# Edits to a minibinder against a Prunus dulcis disease resistance protein

The target was a CC-NBS-LRR class disease resistance protein from Prunus dulcis, possibly a single domain of it.

Target sequence: MSQISSLKFWMANLAKLEFAALDLSGDNYLSWVLDAKIHLRANGFGQTIVDENDASPEENAKAMIFLRHHIHEALKSEYMVVDEPLDLWKALGER

Starting binder sequence: SSKRERFFELLDELDAKMDEFISLADEILNGDEEEVSEETYERAGETLAEVISLIEILQAIAA

Modelled complex:
Amino acid sequence: MSQISSLKFWMANLAKLEFAALDLSGDNYLSWVLDAKIHLRANGFGQTIVDENDASPEENAKAMIFLRHHIHEALKSEYMVVDEPLDLWKALGER
Amino acid sequence: SSKRERFFELLDELDAKMDEFISLADEILNGDEEEVSEETYERAGETLAEVISLIEILQAIAA
Repeated sequence: MSQISSLKFWMANLAKLEFAALDLSGDNYLSWVLDAKIHLRANGFGQTIVDENDASPEENAKAMIFLRHHIHEALKSEYMVVDEPLDLWKALGER
Repeated sequence: SSKRERFFELLDELDAKMDEFISLADEILNGDEEEVSEETYERAGETLAEVISLIEILQAIAA
């Protein structure tokens, strides 16, 4: 197998890993942070949750959809007016 | 707690290693095959192995 094919295979597999949504208790927060970072970076949106990033509106929108899909419904409602993935990321880490 | 501190320290290391891997992967995928050195392929493989190892350690801490 070529080294290029191996790299593409690993990136694709990292992006497809399932992970649980962030629960209300925060008991799975550390596991969620790890899983979310891996998925965002594997999909090319890793910069969206980094301070002073220059992510495009498209990148921010995709990251936002991803993050909202992976948090508890009550958290989606609580933060529904937040419109930047970095702001959501920080807000979830503060609670 | 020291466990939480260890987790975020390793998470920062993972961030750096993933950035390095992505940069190497971009060089390999977007460069001319003839111009990409064997060292670059080796570093990409080694960096990916380090990323996988860090993920496993972080998963164990977070469990």

All structures and binding outcomes described here were predicted by computation, and none was measured in an assay.

## Around the target's Leu30 and Lys37

The first variant, F7L with L58F, had weaker predicted binding than the starting design. Binder position 7 still met the target's Leu30, and Phe58 reached beyond target Leu34 to Leu30 and Ser31. However, the binder's Gln59 and Ala62 lost their contacts with that same patch, suggesting that the new ring displaced its neighbors.

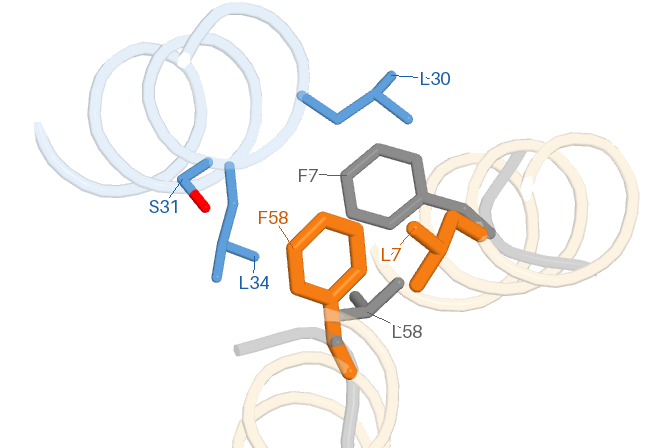
L58F and F7L beside target Leu30, Ser31 and Leu34, with old side chains gray, new ones orange and target residues blue. Here and below, any dashes link polar atoms that lie close in one sampled model; the text follows the consensus of the predictions, so the two can differ.

L11K, L29I, Y41N and A44V, also applied to the starting design, were strongly disfavored by the calculation. The binder could no longer be placed reliably. Its Leu11 had rested against target Lys37, so a lysine there may have introduced charge repulsion, although no edit was tested alone.

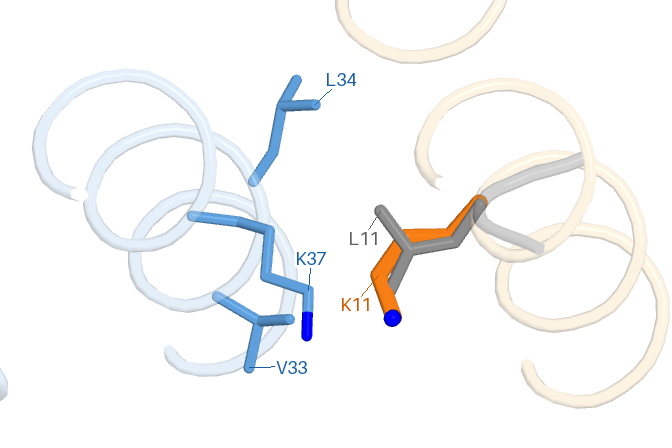
L11K with target Val33, Leu34 and Lys37.

## The middle of the interface and its margins

M18W with I52M was predicted to be beneficial, and this variant became the best design so far. The binder's Met18 had contacted only target Arg41, whereas Trp18 also reached target Met11 and Ile38. Binder position 52 stayed against target Trp10. The broad indole ring plausibly covered more nonpolar surface, though Met52 may also have contributed.

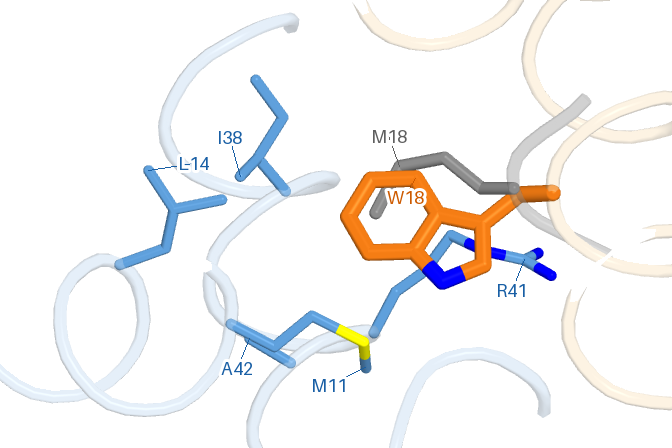
M18W among target Met11, Leu14, Ile38, Arg41 and Ala42.

Adding I22N, G31N, Y41R and L58N strengthened predicted binding, and all four edits were carried forward. The binder's Asn22 only grazed target Arg41, and Asn58 met target Leu34 as leucine had. Binder positions 31 and 41 had no stable contact before or after. The contacts did not explain the gain.

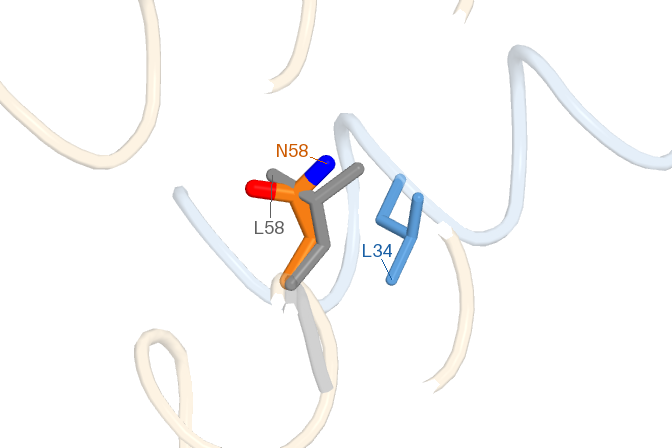
L58N beside target Leu34.

## The binder's first helix and the target's Tyr29 to Arg41

R4Q with F7K was predicted to be very harmful relative to the best design so far. The binder's Phe7 had covered target Leu30, Val33 and Leu34, but Lys7 merely brushed target Ser31, and binder position 4 lost target Tyr29. The binder shifted, breaking the salt bridge from its Asp15 to target Arg41. A charged lysine probably suited the nonpolar patch poorly.

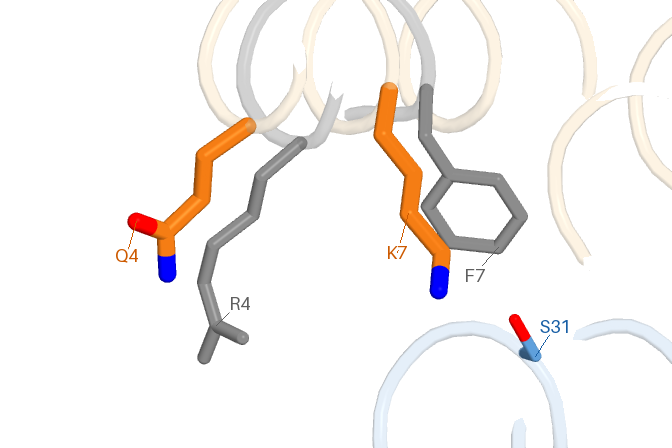
F7K and R4Q near target Ser31, with the old binder laid onto the new pose.

With R4M, D19L and N22S, predicted binding was much weaker. Binder position 4 moved from target Tyr29 to Leu30, and position 22 lost its faint contact. The binder's Asp19 had formed a salt bridge with target Arg41, which uncharged leucine could not replace, and its Trp18 also lost target Ile38. The missing charge pair was a likely contributor.

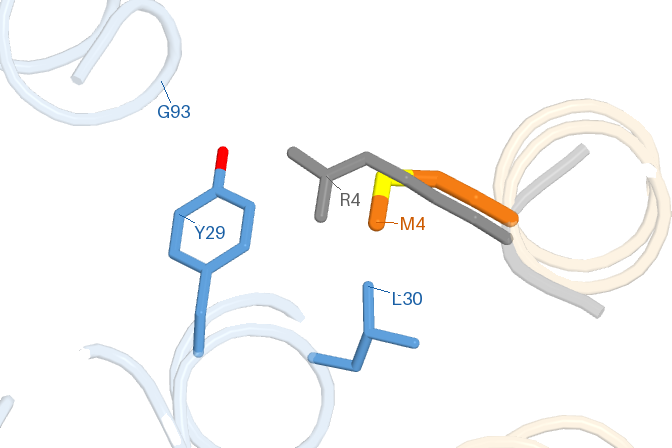
R4M with target Tyr29, Leu30 and Gly93.

L11F with A63W was predicted to be deleterious. The binder's Phe11 kept leucine's contact with target Lys37 and added target Val33 and Leu34, while its Trp63, like the alanine before it, only skimmed target Ser31. The wider contacts did not account for the decline, though the ring may have fitted less comfortably than leucine.

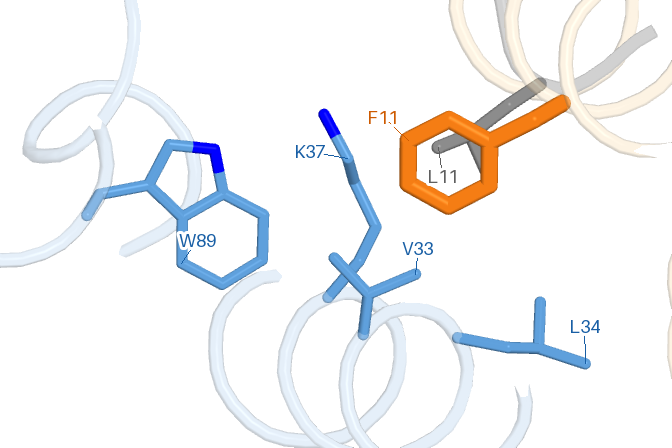
L11F among target Val33, Leu34, Lys37 and Trp89.

Pairing F7I with L11F was heavily disfavored by the calculation. Of the target residues under the binder's Phe7, isoleucine retained only Leu30. Binder Phe11 took up target Val33 and Leu34 but left Lys37, and the binder's Arg4 lost target Tyr29. A ring at position 11 apparently could not stand in for one at position 7.

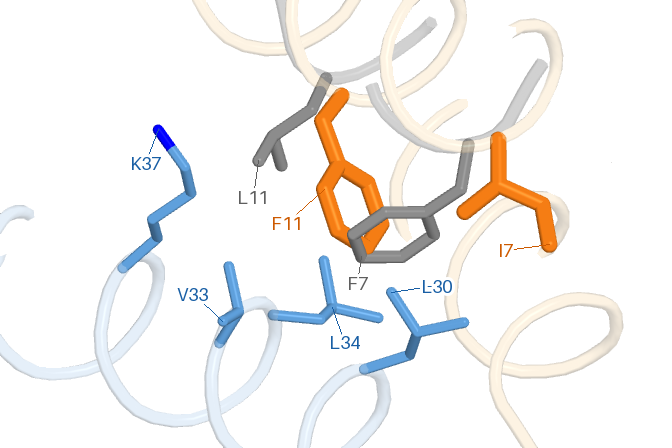
L11F and F7I with target Leu30, Val33, Leu34 and Lys37.

## The binder's surface outside the interface

E9S with E42R was predicted to be neutral, and neither edit was kept. Neither binder position engaged the target consistently before or after, which probably explains why a considerable change in charge mattered so little.

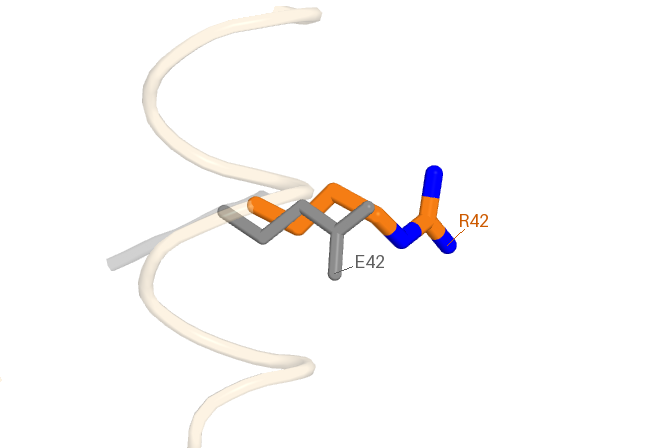
E42R, with no target residue close enough to be drawn.

## Across both helices of the binder

W18M with S23A weakened predicted binding. The binder's Trp18 had lain against target Leu14, Ile38 and Arg41, and the restored methionine reached only the arginine. Binder position 23 made no lasting contact in either form. Because binder Met52 remained in place, this variant supported the inference that the tryptophan itself was useful.

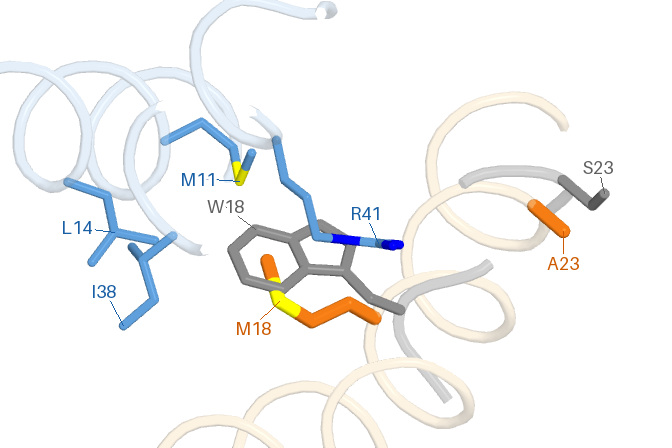
W18M and S23A with target Met11, Leu14, Ile38 and Arg41.

The combination of F8W, F21S, I28M and Q59H was predicted to be harmful. Binder Trp8 added target Tyr29 and Val33, Met28 added target Gln3, and His59 formed a hydrogen bond to target Asp35. Against this, binder Ser21 scarcely reached target Leu7, which phenylalanine had covered, and Arg4 lost target Tyr29. Uncovering the nonpolar leucine may have outweighed the additions.

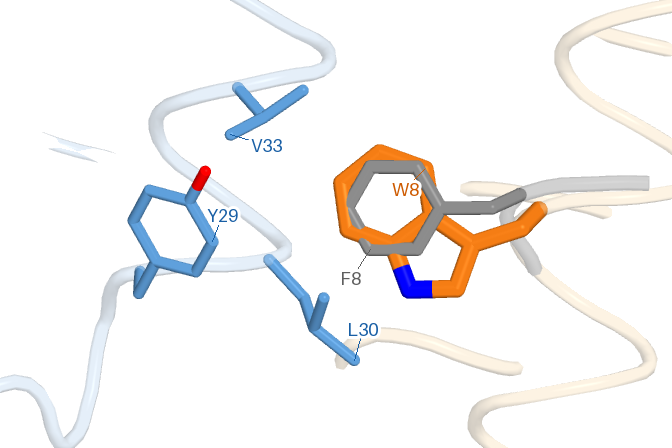
F8W beside target Tyr29, Leu30 and Val33.

D15M with I55V was disfavored by the calculation. The binder's Met15 lay against target Lys37 and Arg41 and made a backbone hydrogen bond with the latter, but the aspartate's salt bridges to both were gone. The shorter binder Val55 no longer reached target Ile38, and Leu48 lost target Trp10. Lost charge pairing, looser packing or both could have been responsible.

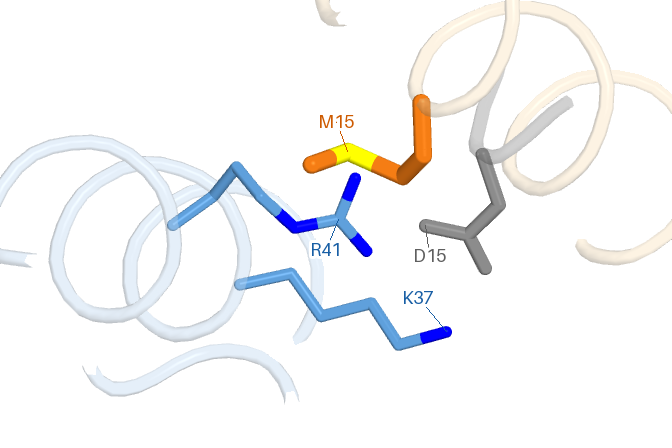
D15M beside target Lys37 and Arg41.

For L11R, W18Y, M52A and A62L together, predicted binding was far weaker, and no trustworthy model of the complex emerged. Arginine at binder position 11, like lysine earlier, may have been repelled by target Lys37, while alanine removed most of the side chain that had met target Trp10. The effects of the four edits could not be separated.

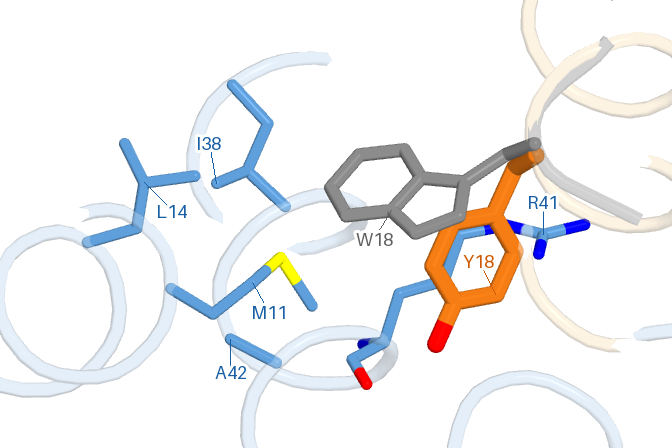
W18Y among target Met11, Leu14, Ile38, Arg41 and Ala42, with the variant laid onto the earlier design's pose.

## The binder's C-terminus and the target's Asp35

E56A, Q59R and A63Q were predicted to be helpful, and all three entered the best design so far. The binder's Arg59 preserved glutamine's contact with target Leu34 and added a salt bridge to target Asp35. Arginine suits such a site, having a long aliphatic stem and a positive tip. Binder Ala56 and Gln63 made no stable contacts, so the new charge pair was the likeliest explanation, although it was not tested alone.

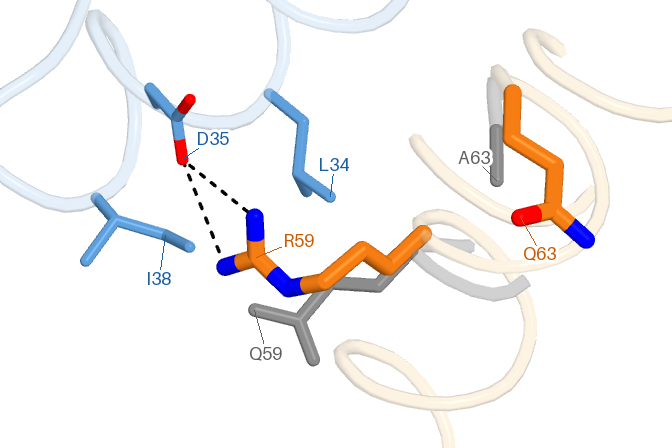
Q59R and A63Q with target Leu34, Asp35 and Ile38.

## Around the target's Met11, Leu14 and Ile38

F8E, W18Y, I55W and Q63E gave weaker predicted binding than the best design so far. Binder Glu8 gave up phenylalanine's contacts with target Tyr29 and Leu30. Binder Tyr18 kept target Arg41 and gained Leu7 but left Met11, Leu14 and Ile38, while binder position 55 exchanged target Ile38 for Trp10, Leu14 and Leu34. The salt bridge from binder Asp19 also disappeared, and position 63 stayed clear of the target. The rearranged packing seemingly did not make up for these losses.

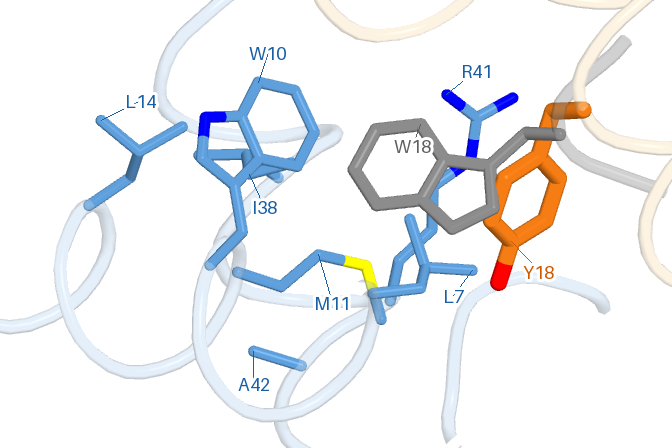
W18Y among target Leu7, Trp10, Met11, Leu14, Ile38, Arg41 and Ala42.

A variant carrying W18F, A25S and R41Y was predicted to be highly deleterious. Binder Phe18 touched only target Arg41, leaving the nonpolar residues that tryptophan had spanned. Replacing the binder's own Arg41 removed a backbone hydrogen bond to target Gln3, and binder position 25 had no regular contact either way. A smaller ring appeared insufficient at position 18, though the other edits may have deepened the loss.

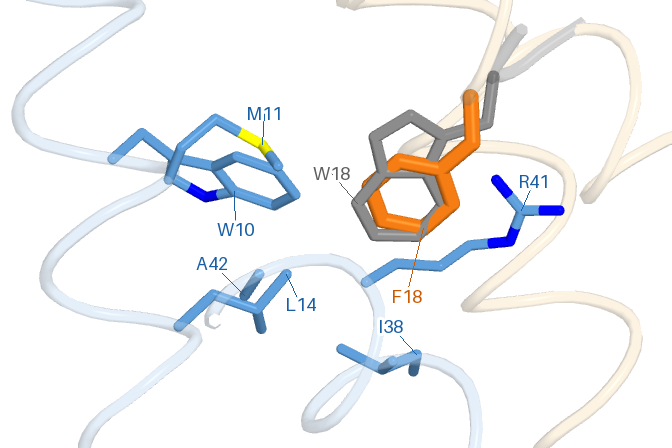
W18F among target Trp10, Met11, Leu14, Ile38, Arg41 and Ala42.

## The interface as a whole

The best design overall carried M18W, I22N, G31N, Y41R, I52M, E56A, L58N, Q59R and A63Q. Its predicted binding was far stronger than that of the starting design, and its interface was modelled with confidence.

Final binder sequence: SSKRERFFELLDELDAKWDEFNSLADEILNNDEEEVSEETRERAGETLAEVMSLIAINRAIAQ

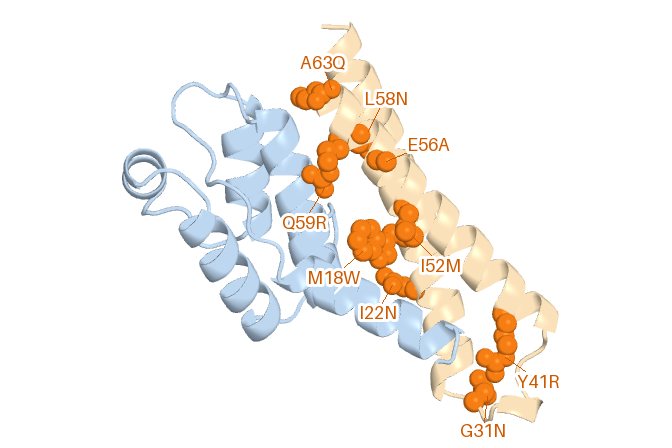
The whole final complex, with the target pale blue, the binder pale orange and side chains that differ from the start as orange spheres.

The predictions favored broad nonpolar coverage of the target's helices. The best supported choice was tryptophan at binder position 18, spanning target Met11, Leu14, Ile38 and Arg41. Phenylalanines at binder positions 7 and 8 covered the patch from target Tyr29 to Leu34, with leucine preferred at position 11. Nonpolar side chains at binder positions 21, 28, 29, 48 and 52 lined the stretch from target Ile4 to Met11, and isoleucine at 55 met target Ile38.

The calculation also favored complementary charges, with aspartates at binder positions 15 and 19 facing target Lys37 and Arg41, and arginine at 59 facing target Asp35. Although edits always came in groups, the predictions argued against charge at binder positions 7, 8 and 11, phenylalanine at 11, smaller side chains at 7, 18, 21 and 55, and removal of either aspartate.